Side-chain replacements in a minibinder against a Halomonas DUF3077 protein

A tryptophan, the only one in the target sequence, stands out at this binding site, which spans several helices and loops and mixes hydrophobic residues with charged ones. The target is a DUF3077 domain-containing protein from Halomonas, possibly a single domain of it, and the binder is a 93-residue minibinder. All structures and effects described here were computed, not measured in experiments.

Target sequence: MSMEHFKLSPEAPHGVLIDDIDAALEKAKDAVKMVEIALCEAANGEGTDFNPGILAGVLWNVETQLHIVTELAKHAYKTSEAKGGKQP

Starting binder: MLKSKRLILSFALRKVNKLARRMPDDPEVQAEKELYERIAARLDDPEEGKSITENDLLGLVVALNQLSDEKEFGIKAYEKAEAFLRKIIKKMQ

A model of the two together, with the target as the first chain:
Amino acid sequence: MSMEHFKLSPEAPHGVLIDDIDAALEKAKDAVKMVEIALCEAANGEGTDFNPGILAGVLWNVETQLHIVTELAKHAYKTSEAKGGKQP
Amino acid sequence: MLKSKRLILSFALRKVNKLARRMPDDPEVQAEKELYERIAARLDDPEEGKSITENDLLGLVVALNQLSDEKEFGIKAYEKAEAFLRKIIKKMQ
């Protein structure tokens, strides 16, 4: 995964950051569920043998989503510090 | 049809439709949406559906997620899986 292309605007609204986190988590959860169901079928003698490269690809998808969530959360924290600097 | 095939297709259609709605004028995204619509039709065919495996559909979802990540965040695709994904994409055309 190339991190050099993952840049966030300092002006990104927090609602957009939250929506993007939710979408990334949904993609990760869906990927896990797809593999879970397919592997359970294979364990029961149904379906096909899985290529390790495809399963690795699914895991890389999940890792990418977790990384996206991490970077979005860091950005939201950084921009909330600037915003939350208002005086009492 | 196996539960996994139905589930993977359902997730894929939901994701590609969401991406197409966000990027209605992107020709690459439109082509991807059309590809998944053809795959859905092939899966409904009792004979053609047998030739489409869970491996094929998972590979397509990996590729779709990579396209989505590239379009939305500029993240480059995994090079390690690229040859494998190309074979699956060619098979599914």
């Amino acid at each position: 995964m190339s991190m050099e292309h993952f840049k966030l605007s300092p002006e990104a609204p927090h609602g957009v950051l939250i929506d993007d986190i939710d979408a990334a988590l949904e993609k990760a959860k869906d990927a896990v569920k797809m593999v879970e169901i397919a592997l359970c079928e294979a364990a029961n003698g149904e379906g096909t043998d899985f290529n390790p490269g495809i399963l690795a690809g699914v895991l890389w998808n999940v890792e990418t989503q977790l990384h996206i969530v991490t970077e979005l959360a860091k950005h939201a924290y950084k921009t909330s510090e600037a915003k939350g600097g208002k005086q009492p | 049809m196996l539960k996994s095939k139905r589930l993977i297709l359902s997730f894929a259609l939901r994701k590609v439709n969401k991406l197409a709605r966000r990027m209605p004028d992107d020709p690459e995204v439109q082509a991807e949406k059309e590809l998944y619509e053809r795959i859905a039709a092939r899966l409904d065919d009792p004979e053609e559906g047998k030739s489409i495996t869970e491996n094929d559909l998972l590979g397509l979802v990996v590729a779709l997620n990579q396209l989505s990540d590239e379009k939305e965040f500029g993240i480059k695709a995994y090079e390690k899986a690229e040859a494998f994904l190309r074979k699956i994409i060619k098979k599914m055309q």

In the starting model, the binder's first helix lay along target D30, K33, M34, I37 and E41. Its fourth helix ran from target F50 and I54 past N61 to K27, and the loop that followed rested against target W60. Each trial made one replacement in the reference, meaning the best design up to that point.

1. With E72W, in the binder's fourth helix, predicted binding was weaker. The glutamate had only grazed target K27, whereas the tryptophan hydrogen-bonded to target D20 and lay against A23. Far from the replacement, however, the backbone hydrogen bonds from binder K3 and S4 to target E41 disappeared. The bulky ring may have shifted the binder enough to cost more at that end than it gained locally. E72 was kept.

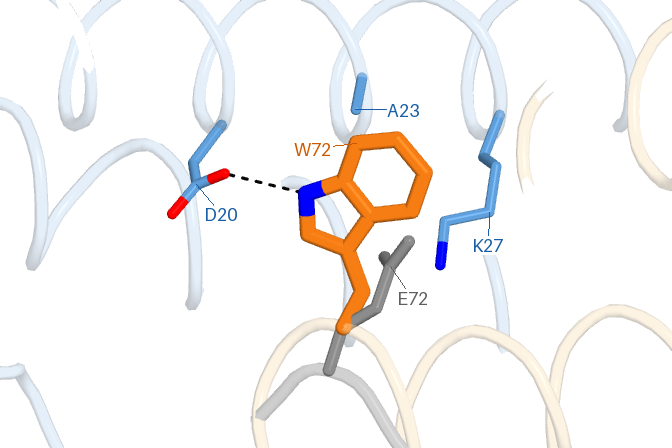
E72W with target D20, A23 and K27; in the close-ups the old side chain is gray, the new one orange and the target's residues blue. Dashes in these pictures mark polar contacts in a single prediction; some don't hold up in repeat predictions, and the text doesn't count them.

2. K18N, in the binder's first helix, caused a large decrease in predicted affinity. The lysine had no consistent contact with the target, yet the asparagine variant could not be placed reliably in the complex. The contacts do not explain this. Asparagine is less favorable in helices than lysine and removes a positive charge facing an acidic target, but these are only possible causes. K18 stayed.

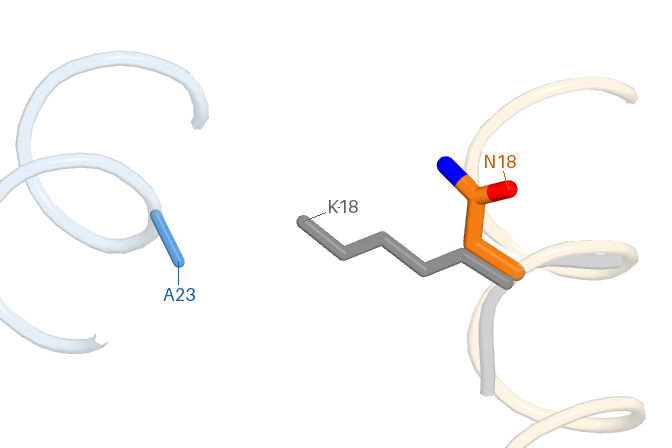
K18N beside target A23.

3. The predicted effect of K18R was negative. Unlike the lysine, the arginine reached the target, forming a salt bridge with D20 and touching A23, and binder R22 also paired with D20. As in trial 1, the backbone hydrogen bonds from binder K3 and S4 to target E41 were lost. The repeated pattern suggests that engaging D20 and A23 in this way loosened the opposite end of the interface. The reference did not change.

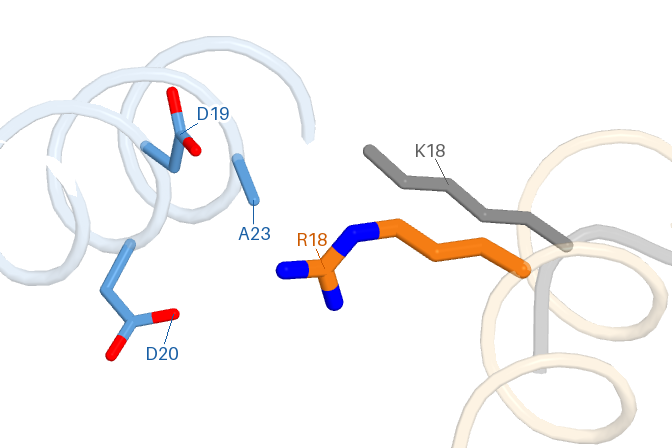
K18R with target D19, D20 and A23.

4. E54Q, in the binder's fourth helix, increased predicted affinity. The glutamate had rested against target T48 and F50, with its negative charge close to that of target E41. Glutamine kept the F50 contact and hydrogen-bonded to both E41 and the backbone of T48. It is nearly the same size as glutamate, but is neutral and can donate hydrogen bonds, so it probably turned a repulsion into an attraction without disturbing the fit. This design became the reference.

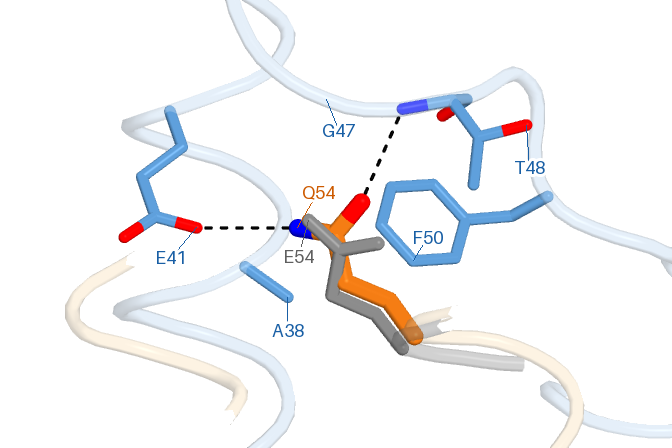
E54Q among target A38, E41, G47, T48 and F50.

5. Predicted binding was much weaker after L2V, in the loop at the binder's N-terminus. Leucine had leaned on target E41, while the shorter valine made no lasting contact. Nearby, binder K3 lost its backbone hydrogen bond to E41, and binder S4 and L7 lost contact with target I37 and K33, respectively. The leucine may have helped seat the start of the first helix, and it was retained.

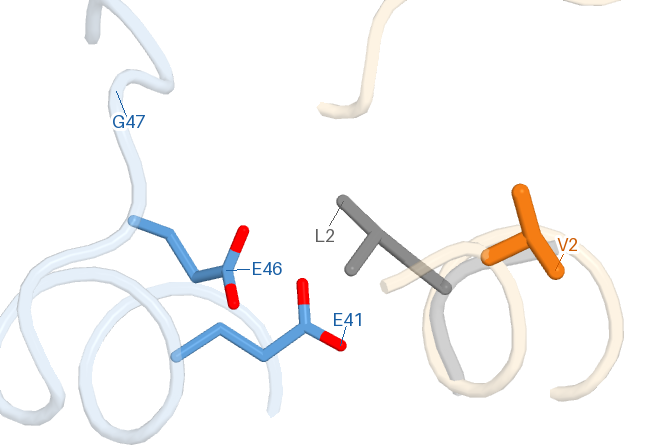
L2V near target E41, E46 and G47.

6. L58V, in the binder's fourth helix, greatly reduced predicted binding. Leucine had touched target F50 and I54; valine touched M34 and I54 but no longer reached F50. The contacts of binder L2 and K3 with target E41, and of S4 with I37, also vanished. A short, beta-branched side chain probably filled this hydrophobic patch poorly, and valine is also less suited to a helix. L58 remained.

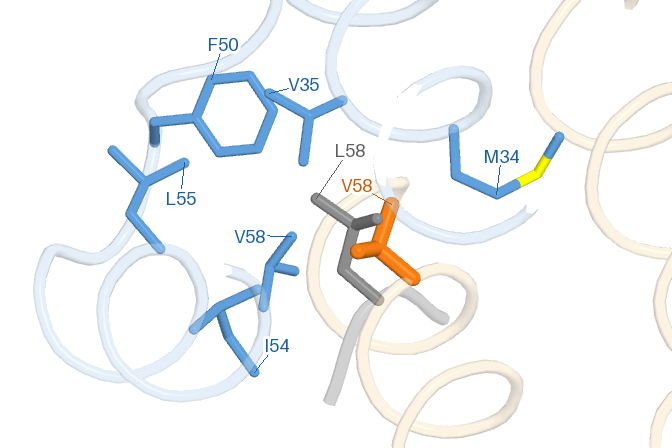
L58V among target M34, V35, F50, I54, L55 and V58.

7. For F11Y, in the binder's first helix, the predicted effect was positive. Both rings lay against target D30 and M34, and the added hydroxyl formed no identified hydrogen bond. Around it, binder K15 switched its salt bridge from target D30 to E26, binder T53 and L58 gained contact with target T48 and V35, respectively, and binder E72 lost a salt bridge to K27. Tyrosine may suit a spot where a hydrophobic surface meets a charged one, although the contacts give no single clear cause. Y11 joined Q54 in the reference.

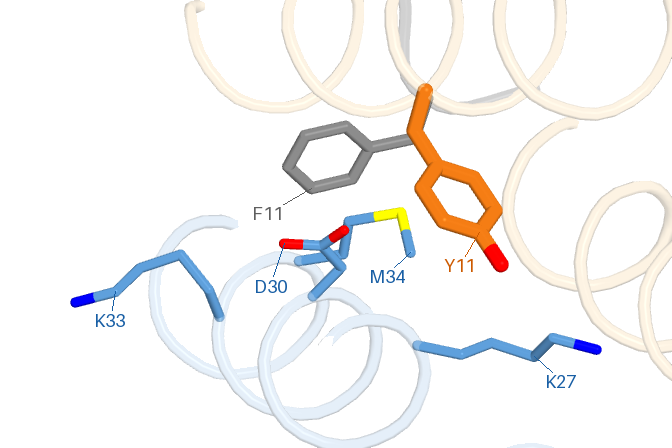
F11Y with target K27, D30, K33 and M34.

8. L2V was tried again, now alongside Y11, and predicted affinity decreased. This time valine touched target E41 just as leucine did, and no other contact changed, so the contacts do not account for the decrease. It was smaller than in trial 5, but leucine was preferred in both backgrounds and stayed in place.

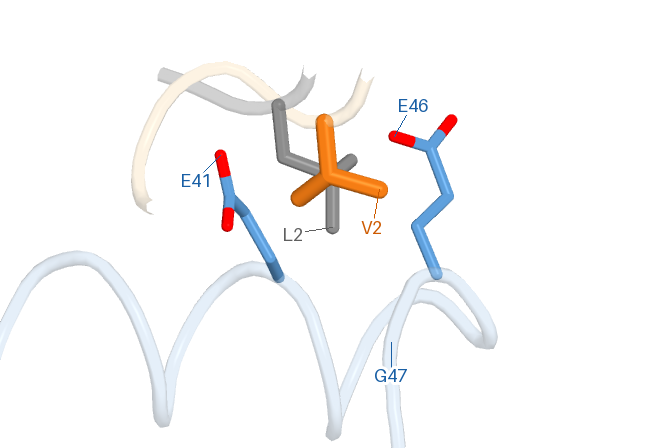
L2V in the Y11 background, with target E41, E46 and G47.

9. Y78P, in the loop after the binder's fourth helix, left predicted binding essentially unchanged. Tyrosine had touched target M1 and W60 and hydrogen-bonded to T64. Proline kept only the W60 contact, and the salt bridge between binder K15 and target E26 was also lost. Either those interactions contributed little or a stiffer loop made up for them. With no gain to carry forward, Y78 was kept.

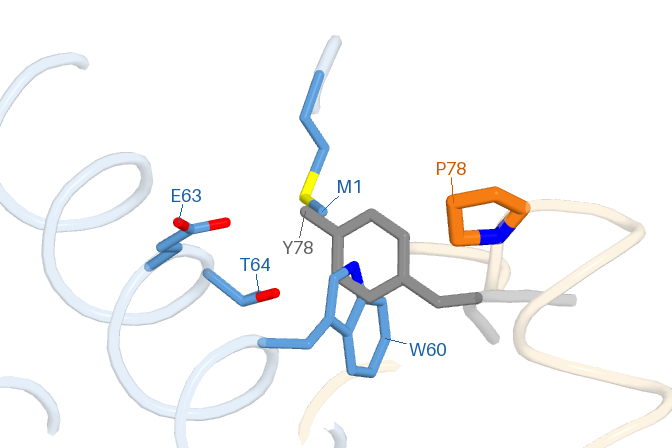
Y78P with target M1, W60, E63 and T64.

10. Q54L had a strongly negative predicted effect. Leucine made contact with target A38, E41 and F50, but could not reproduce the glutamine's hydrogen bonds to E41 and the T48 backbone. The binder's N-terminus also rearranged: M1 moved against target E41 and E46, while L2 and K3 lost their hold on E41. A nonpolar side chain here probably covered polar groups without giving them a partner. The reference kept Q54.

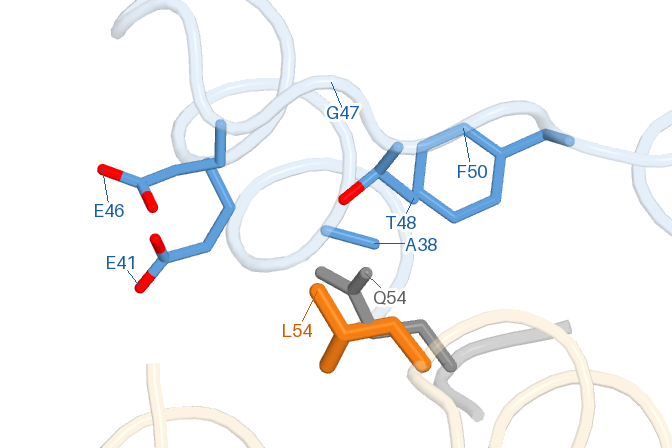
Q54L among target A38, E41, E46, G47, T48 and F50.

11. Predicted affinity decreased sharply with G59D, in the binder's fourth helix. Glycine had just brushed target I54, and aspartate pressed against it. Contacts were lost elsewhere, including those of binder T53 with target T48 and binder Y78 with target W60. A carboxylate is costly to bury against an isoleucine, and any side chain may crowd such a close approach; this trial could not separate charge from size. G59 was retained.

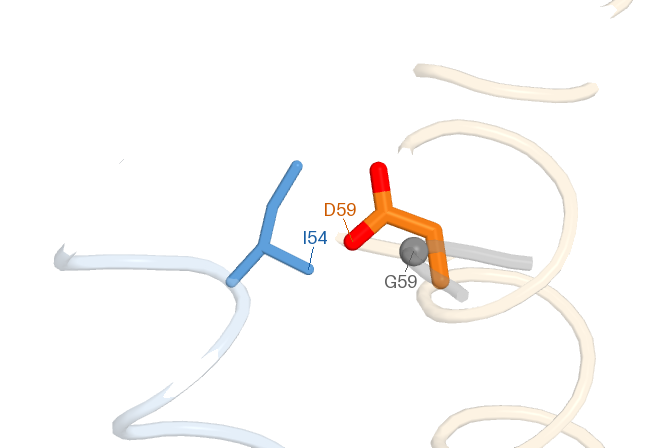
G59D next to target I54.

12. L2A gave weaker predicted binding. Alanine scarcely reached target E41, on which leucine had rested, and binder S4, L7 and T53 lost contact with target I37, M34 and T48, respectively. Taken with the valine trials, this suggests that the length and shape of leucine mattered at the N-terminus, beyond simply touching E41. L2 stayed.

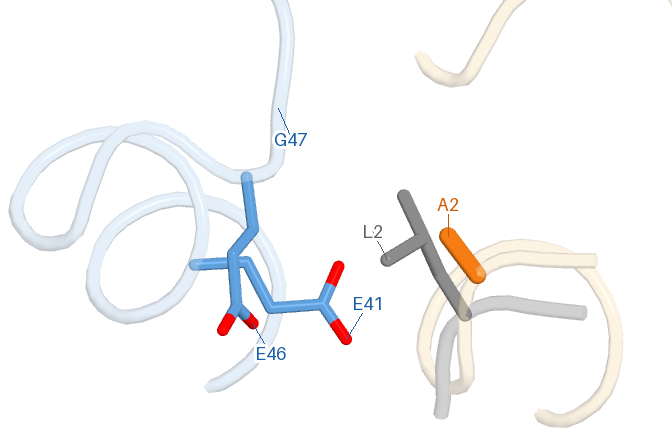
L2A near target E41, E46 and G47.

13. Predicted binding was reduced by L58F. In this reference, leucine touched target V35 and F50; phenylalanine kept those and added M34, A38, I54 and V58. Meanwhile, binder T53 lost contact with target T48, and binder N65 with target K27. The rigid ring may have been too large for the patch, propping neighboring surfaces apart even as it touched more of the target. The replacement was not kept.

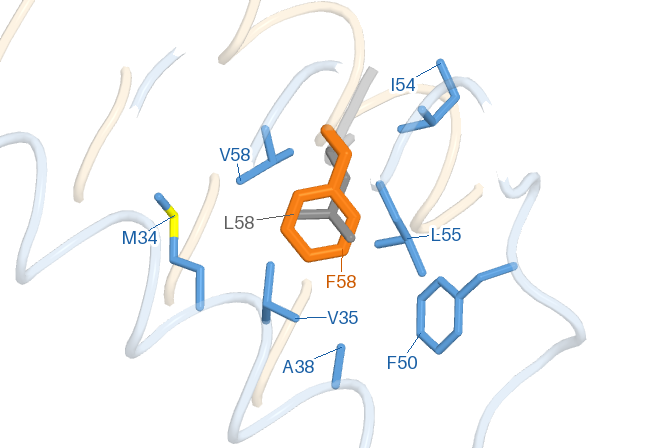
L58F among target M34, V35, A38, F50, I54, L55 and V58.

14. With Q54Y, predicted binding was far weaker. Tyrosine lay against target A38, E41, T48 and F50, but despite its hydroxyl it made neither of the glutamine's hydrogen bonds. As with leucine at this position, binder L2 and K3 disengaged from target E41, and S4 from I37. The site appeared to need a hydrogen-bond donor at about the reach of glutamine, which remained in the reference.

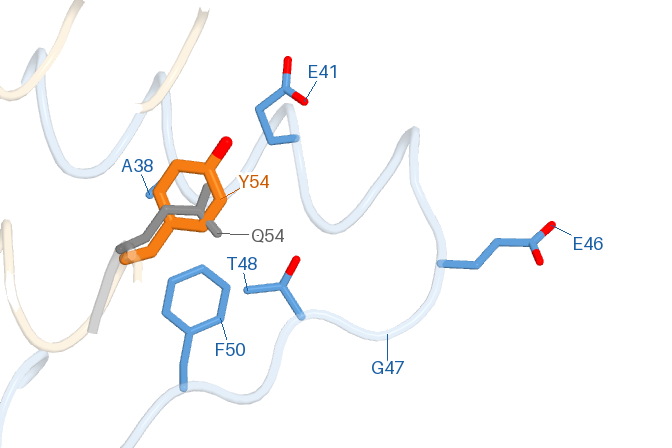
Q54Y among target A38, E41, E46, G47, T48 and F50.

15. K80E, in the loop after the binder's fourth helix, made no appreciable difference to predicted affinity. Lysine had rested against target W60, while glutamate had no regular partner on the target. Lysine can interact well with an aromatic ring, but the tolerance of a charge reversal suggests that this contact added little. The reference stayed as it was.

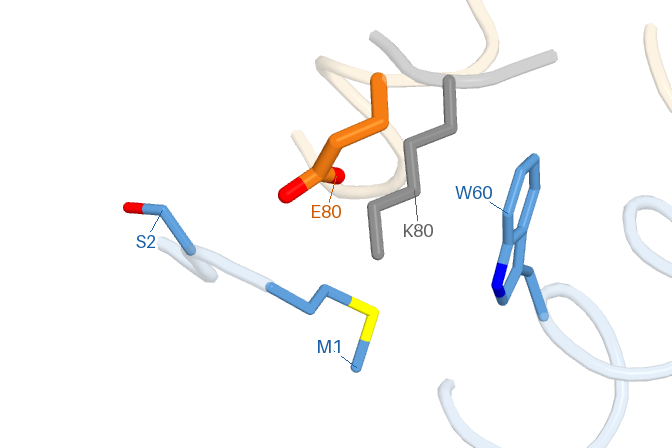
K80E with target M1, S2 and W60.

16. The predicted effect of K76A, in the same binder loop, was roughly neutral. Lysine had made only glancing contact with target S2, and alanine made none that persisted. The side chain was probably mostly exposed to solvent, leaving little to lose by trimming it. K76 was left in place.

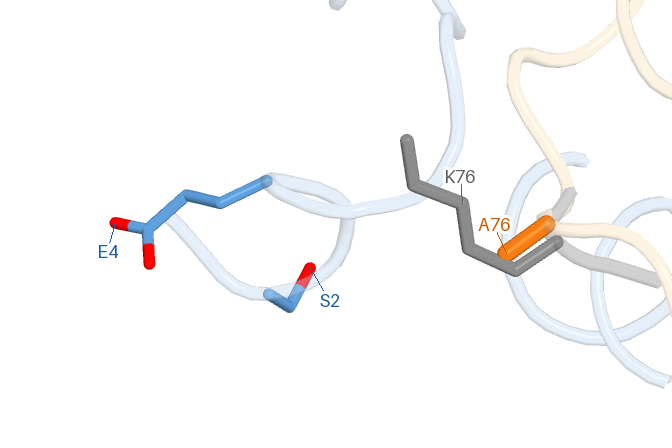
K76A near target S2 and E4.

17. N55I, in the binder's fourth helix, produced a large drop in predicted affinity. Asparagine had hydrogen-bonded to the backbone of target D49 and N51 and touched F50 and N51. The isoleucine variant had no reliable modelled position on the target, so its contacts could not be assessed. Backbone groups in a loop need polar partners when covered, and an isoleucine side chain offers none, which plausibly explains the drop. N55 was kept.

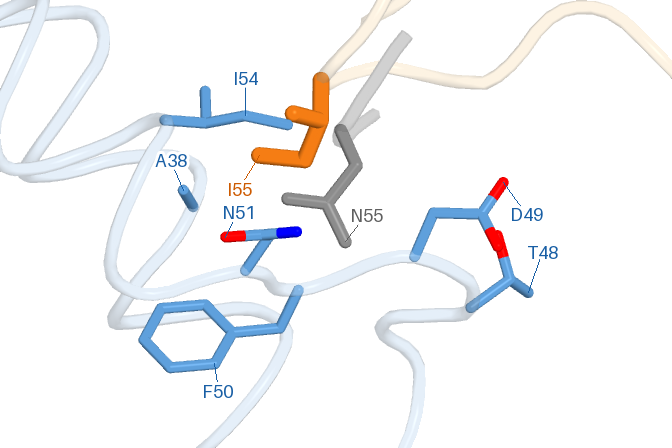
N55I with target A38, T48, D49, F50, N51 and I54.

18. L7Y, in the binder's first helix, improved predicted binding. Tyrosine preserved the leucine's contacts with target K33, M34 and I37 and added a hydrogen bond to D30. Elsewhere, binder L58 traded target V35 for M34, and binder T53 and N65 lost contact with target T48 and K27, respectively. The likely advantage was that the ring covered the same hydrophobic surface while its hydroxyl reached the neighboring carboxylate. Y7 was carried into the reference.

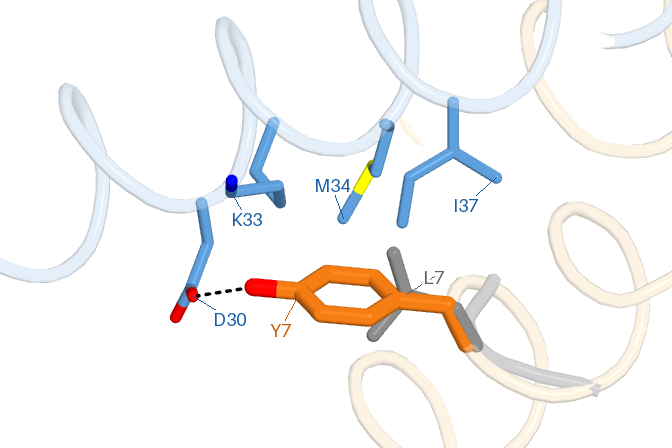
L7Y with target D30, K33, M34 and I37.

19. Predicted affinity decreased with L58M. Methionine kept the leucine's contacts with target M34, F50 and I54 and extended to V35 and L55, but binder Y11 lost contact with M34. The longer, more flexible chain may have cost more to hold in place or disturbed its neighbors. Since valine and phenylalanine had also lowered predicted affinity, shape seemed to matter more here than the extent of contact. L58 was retained.

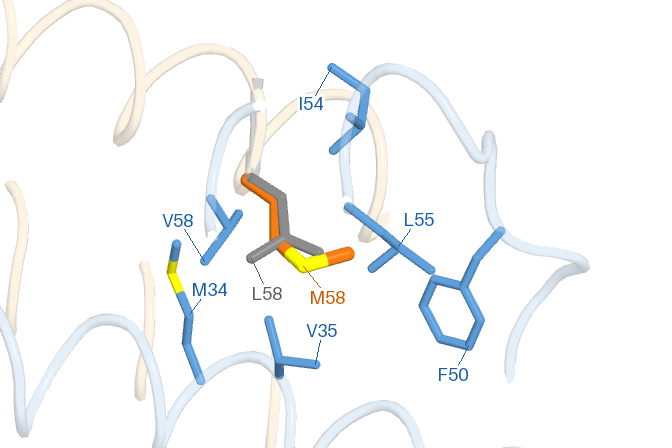
L58M among target M34, V35, F50, I54, L55 and V58.

The best design overall came from trial 18 and carried L7Y, F11Y and E54Q. Its predicted binding was much stronger than that of the starting design, and its interface was modelled with confidence.

Final binder: MLKSKRYILSYALRKVNKLARRMPDDPEVQAEKELYERIAARLDDPEEGKSITQNDLLGLVVALNQLSDEKEFGIKAYEKAEAFLRKIIKKMQ

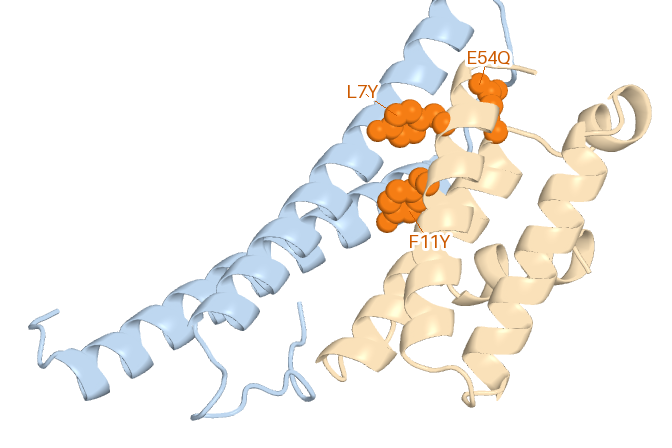
The whole final complex, with the target in pale blue, the binder in pale orange and the side chains that differ from the start as orange spheres.

For this target, the predictions favor neutral polar side chains beside E41 and the T48 to N51 loop: glutamine at binder position 54 and asparagine at 55. They favor leucine at binder position 58, on the hydrophobic patch of target M34, F50 and I54, and leucine at position 2, where the binder's N-terminus meets E41. Tyrosines at binder positions 7 and 11 suit the border between target M34 and D30. Binder V62, N65, D69 and F73 also lie in the modelled interface, but were never varied.

The predictions argue against an acidic or bulky side chain at binder position 54, isoleucine at 55, aspartate at 59, smaller side chains at 2, and smaller or larger ones at 58. They also favor keeping binder K18 and E72, since reaching toward target D20 from either position came with lost backbone hydrogen bonds to E41. Binder positions 76, 78 and 80 each tolerated the replacement tried, so the loop by the conspicuous target W60 appears to be the more forgiving part of the interface.